The target is the S4 RNA-binding domain of tyrosine--tRNA ligase from Lachnoclostridium phytofermentans.

Target sequence: IDLITMMIDAKLATSRSDARRNIEQGGVSVNDVKVTDFARKFKSNDFNDDGALLVKKGKKAYHLFRA

Starting nanobody, numbered sequentially along the chain: QVQLVESGGGLVQAGGSLRLSCAVSGRTSSIRQSGWFRQAPGKEREFVATIFSAGSVTLYADSVKGRFTISRDTAKNMVFLQMNSLKIEDTALYYCAVSLSDTLNLDYVLELYNYWGQGTQVTVSS

A model of the two together, with the target as the first chain:
Amino acid sequence: IDLITMMIDAKLATSRSDARRNIEQGGVSVNDVKVTDFARKFKSNDFNDDGALLVKKGKKAYHLFRA
Amino acid sequence: QVQLVESGGGLVQAGGSLRLSCAVSGRTSSIRQSGWFRQAPGKEREFVATIFSAGSVTLYADSVKGRFTISRDTAKNMVFLQMNSLKIEDTALYYCAVSLSDTLNLDYVLELYNYWGQGTQVTVSS
Repeated sequence: IDLITMMIDAKLATSRSDARRNIEQGGVSVNDVKVTDFARKFKSNDFNDDGALLVKKGKKAYHLFRA
Repeated sequence: QVQLVESGGGLVQAGGSLRLSCAVSGRTSSIRQSGWFRQAPGKEREFVATIFSAGSVTLYADSVKGRFTISRDTAKNMVFLQMNSLKIEDTALYYCAVSLSDTLNLDYVLELYNYWGQGTQVTVSS
């Protein structure tokens, strides 16, 4: 699943363009690692050992994806 | 459908430690986050810490990071807040709360938590 779709599903972005802009501007982190490649995709092995993928947008918004 | 009862509040000297407990009962399988909030007189209720049910992921308010630790005992349906290096400004009524959502947004965090306890008072003296 790609990061843009994840952000829309989590309501961290209102559109694909909004998600892309936030990613490219350096406002998005996944498991505390900044991601600037808007085409980045995540698979089951990208989830941490506890089965979670924490997406942070900006300073205030978070969503946890479960394996 | 979910009931929350806090305990462990009290009077403590600045620099001291206190551990809050929250007993969670009812339909607990739907809980996605368990958290602590606090409210000082004349101030808005503010987010302190949360722990997600998946991944043991924790998040803290900047004002408490490094001093407070949230944890849970899933078998006993308990949530804890260990408070170390307490400051006078930590004086507040502390609430346990749970959310049915995997989302946290500090701009509307109070709306994301569905069930709340009645609170336990923490008073830090000089």

Every structure here, and every gain or loss in binding, is a computational estimate rather than a measurement.

## Variant 1

The binder takes Arg32 to Asp, Ala54 to Asp and Leu106 to Trp. Arg32 (CDR1) and Ala54 (CDR2) lie against target Arg66, and Leu106 (CDR3) against target Lys60. Basically, the trio pushes predicted binding sharply downward. No reliable complex emerges, so contacts cannot explain why this apparently good charge match with Arg66 fares poorly.

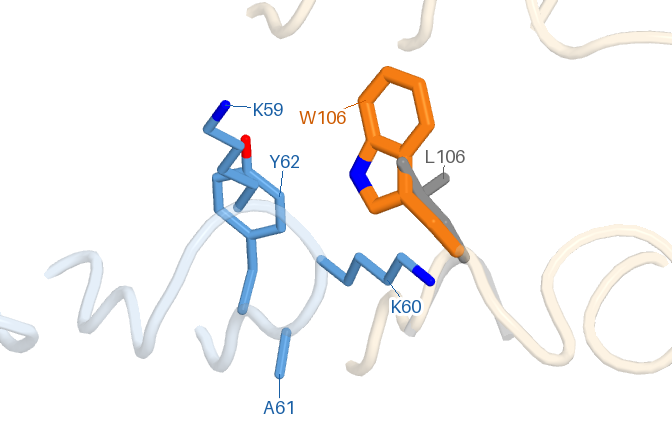
Leu106 to Trp near target Lys60 and Tyr62, with the old side chain gray, the new one orange and target residues blue. Only one of the repeated predictions is pictured each time, with dashes for its possible hydrogen bonds; only those that persist from model to model count as bonds in the text.

## Variant 2

The mutations are Leu59 to Ile and Leu106 to Phe, replacing leucines that touch target Tyr62 and Lys60, respectively. As far as binding the target goes, the pair is predicted to be beneficial, and both carry forward. The new residues keep those partners, including the backbone hydrogen bond to Lys60, while binder Arg32 stops leaning on target Arg66. Better hydrophobic fit at either position may be responsible.

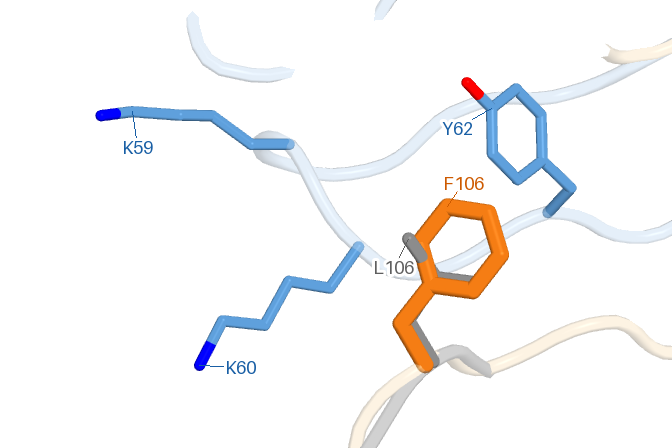
Leu106 to Phe beside target Lys59, Lys60 and Tyr62.

## Variant 3

Ala54 to His, Val57 to Ile and Ile59 to Leu alter CDR2. Ala54 meets target Arg66, Val57 meets target Leu54 and Leu64, and Ile59 meets target Tyr62. The set makes modelled binding weaker and is dropped. His54 adds hydrogen bonds to the backbone of target Asp50 and Gly51, but Ile57 loses target Leu54. The added bonds may not repay the cost of shedding water.

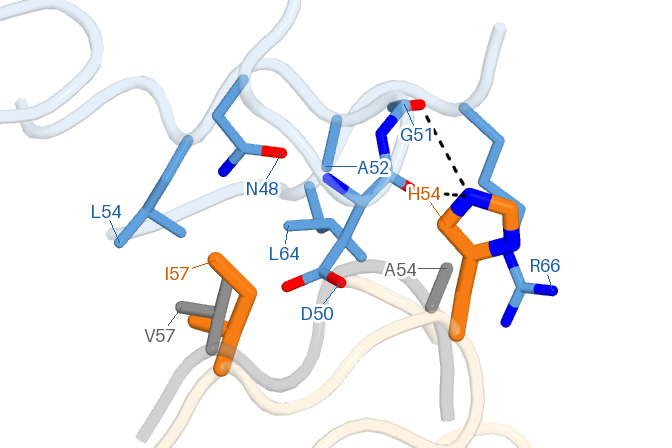
Ala54 to His and Val57 to Ile near target Asp50, Gly51, Leu54 and Leu64.

## Variant 4

Phe52 to Gly removes a ring resting on target Leu64, and Leu104 to Phe enlarges a residue that meets target Tyr62 through both side chain and backbone. Predicted affinity class for the pair: severely compromised. The binder cannot be placed reliably, so a cavity at 52 and crowding at 104 are only possibilities.

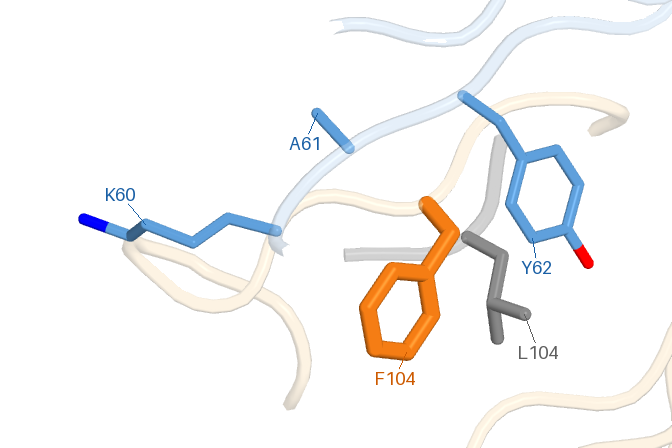
Leu104 to Phe with target Lys60, Ala61 and Tyr62.

## Variant 5

This variant combines Ile59 to Trp, Asp102 to Tyr and Thr103 to Gly. Ile59 touches target Tyr62, Asp102 binds the backbone of target Leu64 and forms a salt bridge with Arg66, and Thr103 hydrogen-bonds to target His63. Against the target, the variant is predicted to perform far worse than the best design so far. Its binding geometry is uncertain, though removing two polar anchors is a plausible cause.

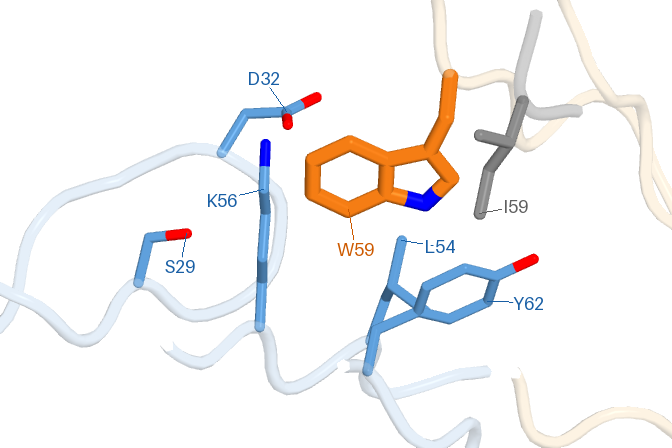
Ile59 to Trp near target Leu54, Lys56 and Tyr62.

## Variant 6

Phe52 to Tyr adds a hydroxyl to the ring on target Leu64, and Gly55 to Pro replaces a residue that only grazes the target around Asp50. Basically, the pair pushes computed binding downward. Tyr52 retains Leu64, and Pro55 reaches target Asp50, Ala52, Leu64 and Arg66. However, binder Ser53 loses its hydrogen bond to Arg66, suggesting that the rigid proline may distort CDR2.

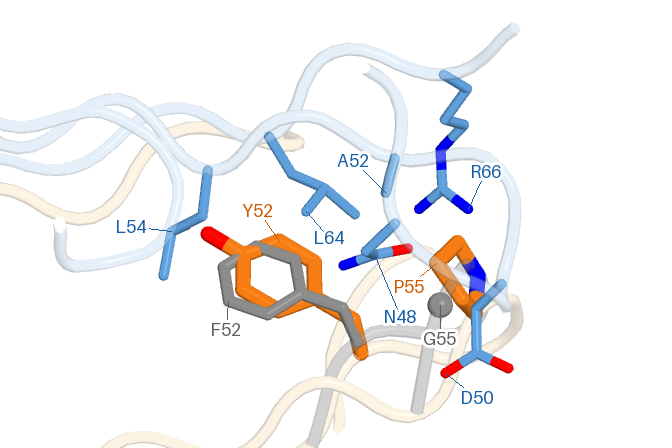
Gly55 to Pro and Phe52 to Tyr beside target Asp50, Ala52, Leu64 and Arg66.

## Variant 7

The binder takes Ser34 to Leu, Ala54 to Leu and Ile59 to Phe. Ser34 has no consistent target contact, while Ala54 touches target Arg66 and Ile59 target Tyr62. As far as modelled binding goes, the combination is beneficial, and all three are kept.

Binder Leu54 spreads across target Asp50, Ala52, Leu64 and Arg66. Phe59 covers target Tyr62 and takes over the contact with target Leu54 from binder Val57, while Leu34 stays unengaged. Broader nonpolar coverage probably helps, although no mutation is isolated.

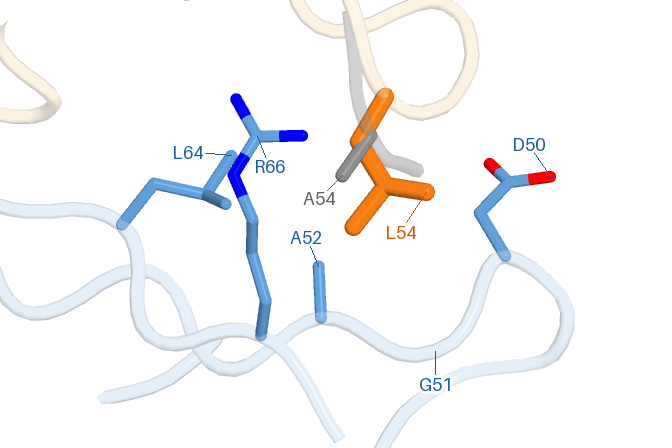
Ala54 to Leu among target Asp50, Ala52, Leu64 and Arg66.

## Variant 8

Arg32 to Gln and Asp102 to Gln neutralize two charges beside target Arg66. Arg32 now touches it and makes a backbone hydrogen bond to it despite their like charges, and Asp102 supplies the salt bridge. The pair makes predicted binding much weaker. Gln32 hydrogen-bonds to Arg66 and Gln102 preserves the backbone bond to target Leu64, but neutral amides seem a poor replacement for the ion pair.

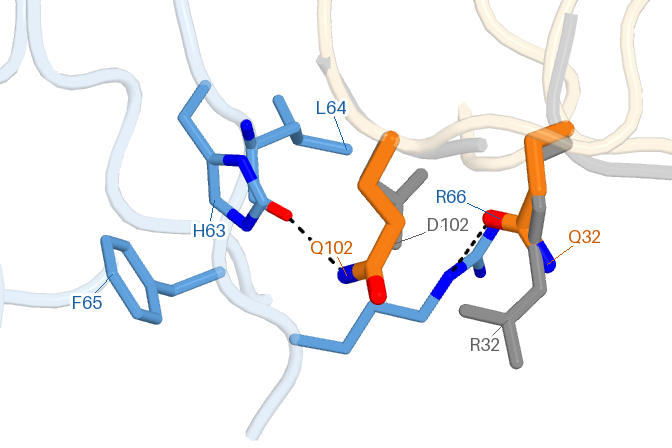
Asp102 to Gln and Arg32 to Gln with target His63, Leu64 and Arg66.

## Variant 9

The mutations are Ser53 to Thr, Gly55 to Asn and Phe106 to Tyr. Ser53 hydrogen-bonds to target Arg66, Gly55 skims target Asp50, and Phe106 lies against target Lys60 and Tyr62. Computed affinity class for the trio: compromised. Asn55 gains contact with target Asp50 and Leu64, but Thr53 gives up the hydrogen bond and Tyr106 leaves Tyr62. Those losses likely outweigh the gain.

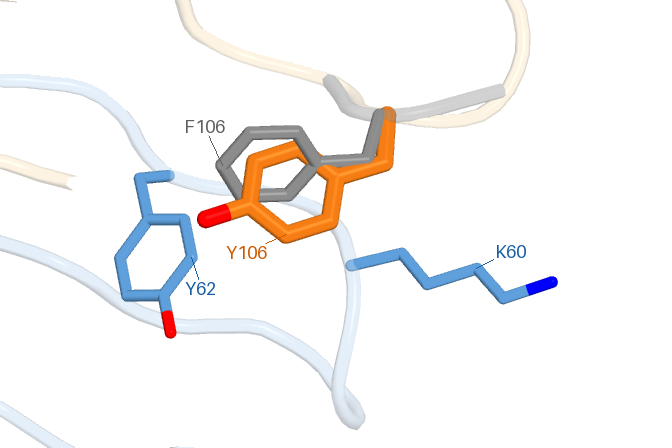
Phe106 to Tyr beside target Lys60 and Tyr62.

## Variant 10

Arg32 to Lys, Phe52 to Leu and Thr103 to Met change partners of target Arg66, Leu64 and His63, respectively. Against the target, this variant is expected to perform far worse than the best design so far. Leu52 still reaches Leu64, but the hydrogen bonds from positions 32 and 103 disappear, and binder Leu54 and Phe59 each cover less surface. The damage appears widely spread.

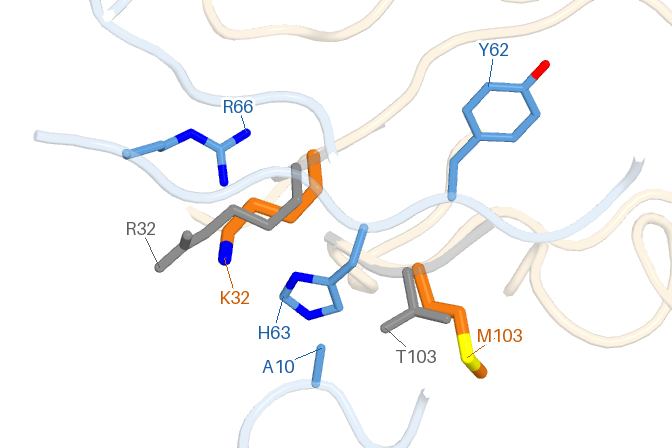
Thr103 to Met and Arg32 to Lys near target Ala10, His63 and Arg66.

## Variant 11

This variant joins Phe52 to Tyr, Ser56 to Asp and Val57 to Ile. Phe52 and Val57 rest on target Leu64, and Ser56 brushes target Asp50. Basically, the set pushes predicted binding upward, and all three carry forward.

Tyr52 stays on Leu64, Ile57 makes only glancing contact, and Asp56 has no stable target partner, so the contacts do not explain the gain. Tyr52 and Ile57 each appear in an earlier losing variant, which suggests that the accompanying mutations matter.

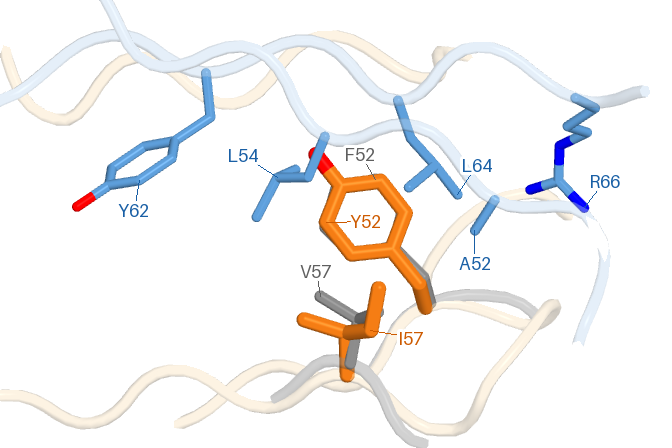
Phe52 to Tyr and Val57 to Ile near target Ala52, Leu54 and Leu64.

## Variant 12

Arg32 to Trp, Tyr52 to Trp and Phe106 to Trp add bulk. Arg32 contacts target Arg66, Tyr52 target Leu64, and Phe106 target Lys60 and Tyr62. As far as computed binding goes, the trio is strongly detrimental. The tryptophans reach those same partners, but binder Ser53 loses its hydrogen bond and Asp102 no longer nestles against Leu64 and Arg66. The large rings may displace their neighbors.

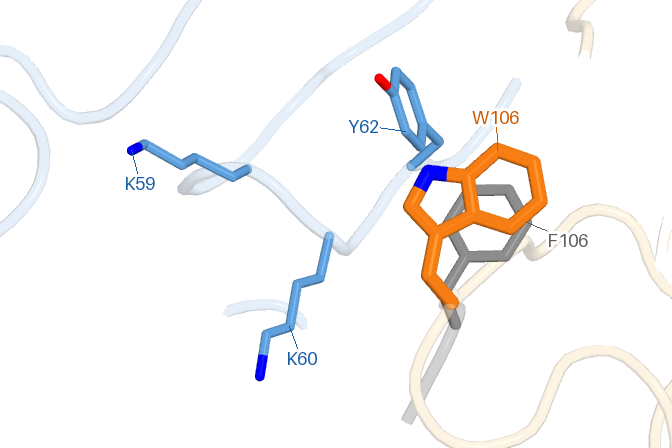
Phe106 to Trp with target Lys59, Lys60 and Tyr62.

## Variant 13

Tyr52 to Leu replaces the ring on target Leu64, and Ile57 to Leu reshapes a residue lightly touching target Ala52, Leu54 and Leu64. The pair makes modelled binding much weaker. Leu52 finds no lasting contact, Leu57 only grazes target Leu54, and binder Leu104 loses its packing against target Tyr62. A ring at 52 may help brace the wider interface.

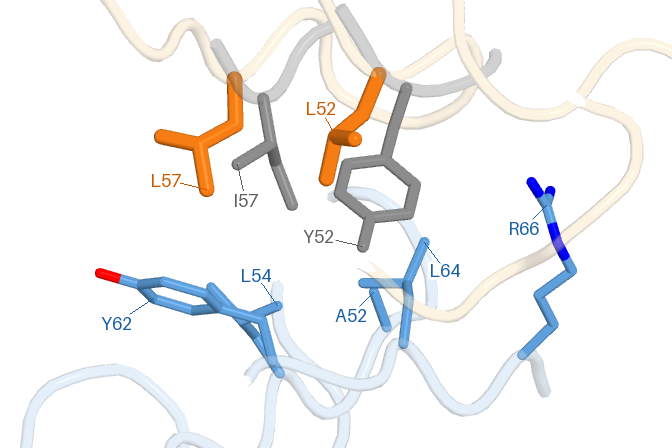
Tyr52 to Leu and Ile57 to Leu beside target Leu54, Tyr62 and Leu64.

## Variant 14

CDR3 takes Leu104 to Ile, Asn105 to Leu and Asp107 to Gly. Leu104 pairs with target Tyr62, Asn105 touches target Ala61, and Asp107 forms a salt bridge with target Lys60. Expected affinity class for the set: severely compromised. There is no dependable structure to inspect, but losing the charge and loosening the loop could both contribute.

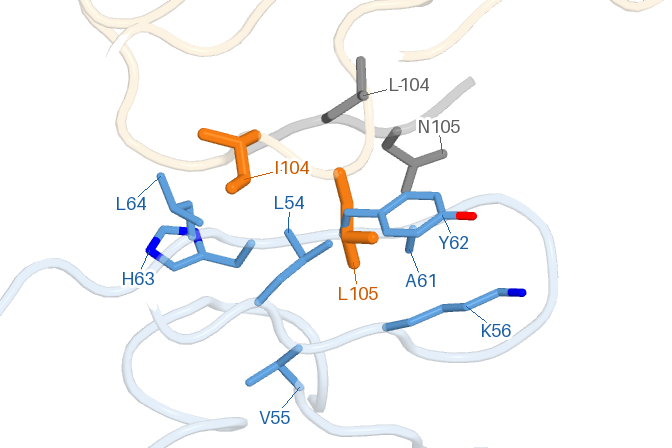
Asn105 to Leu and Leu104 to Ile, laid onto the earlier design's pose, near target Ala61, Tyr62 and His63.

## Variant 15

The binder mutations are Tyr52 to Leu, Leu54 to Val and Asp107 to Ala. Tyr52 sits on target Leu64, Leu54 spans target Ala52, Leu64 and Arg66, and Asp107 pairs with target Lys60. Against the target, the variant is predicted to perform far worse than the best design so far. Its placement is unresolved, perhaps because it trims two packing side chains and removes a salt bridge.

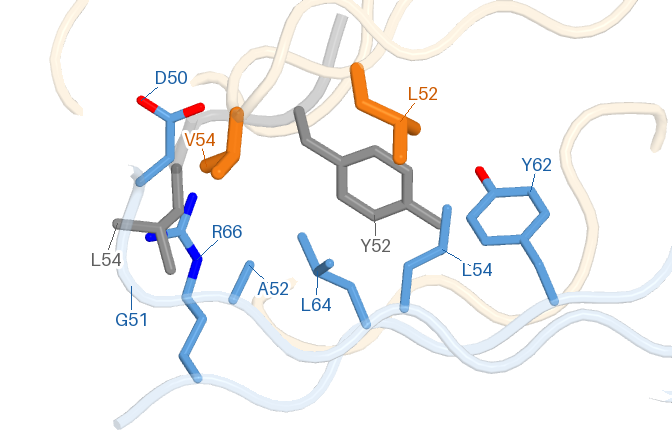
Leu54 to Val and Tyr52 to Leu near target Ala52, Leu64 and Arg66.

## Variant 16

Tyr52 to Phe and Phe59 to Leu restore starting residues at the contacts with target Leu64 and Tyr62, while Asn114 to Asp alters a position with no regular target contact. Basically, the trio pushes predicted binding downward. Phe52 and Leu59 hold those contacts, but binder Phe106 slips off Tyr62. A ring at 59 may support that packing, though this variant does not isolate it.

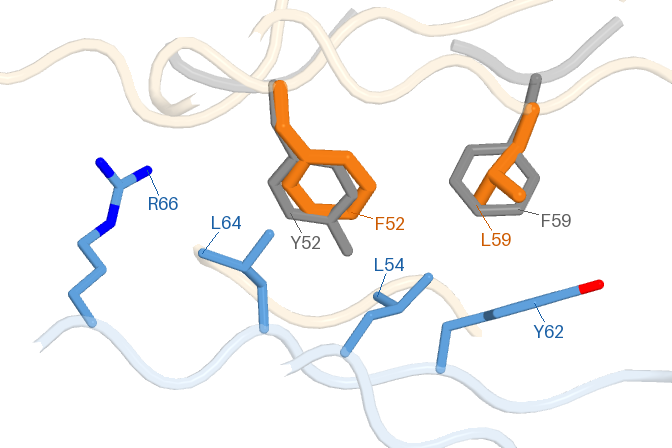
Tyr52 to Phe and Phe59 to Leu with target Tyr62 and Leu64.

## What the predictions favor

Variant 11 is the best design overall, with predicted binding far better than the start. It carries Ser34 to Leu, Phe52 to Tyr, Ala54 to Leu, Ser56 to Asp, Val57 to Ile, Leu59 to Phe and Leu106 to Phe.

Final sequence: QVQLVESGGGLVQAGGSLRLSCAVSGRTSSIRQLGWFRQAPGKEREFVATIYSLGDITFYADSVKGRFTISRDTAKNMVFLQMNSLKIEDTALYYCAVSLSDTLNFDYVLELYNYWGQGTQVTVSS

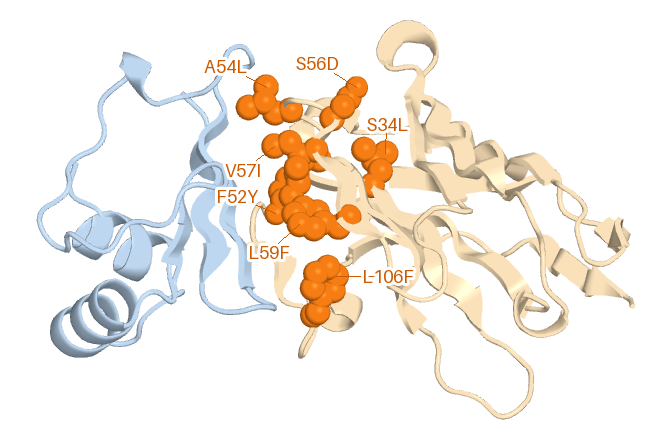
The final complex, with the target pale blue, the binder pale orange and side chains that differ from the start as orange spheres.

The predictions favor a CDR3 running alongside the target's strand and adjoining loop, with backbone hydrogen bonds from binder positions 102, 104 and 106 to target Leu64, Tyr62 and Lys60. Acidic residues secure both ends: Asp102 at target Arg66 and Asp107 at target Lys60. Small hydroxyl side chains add hydrogen bonds, from Ser53 to target Arg66 and from Thr103 to target His63.

Around this polar framework, the preferred binder places Tyr or Phe at 52 on target Leu64, Leu at 54 across target Ala52, Leu64 and Arg66, and Phe59, Leu104 and Phe106 around target Tyr62.

Because every variant combines mutations, the cautions are inferences. The predictions disfavor variants that remove either CDR3 aspartate, lose the ring at 52, replace Gly55 or put tryptophan into the interface. They also disfavor every variant that replaces binder Arg32, even though it sits beside a like charge.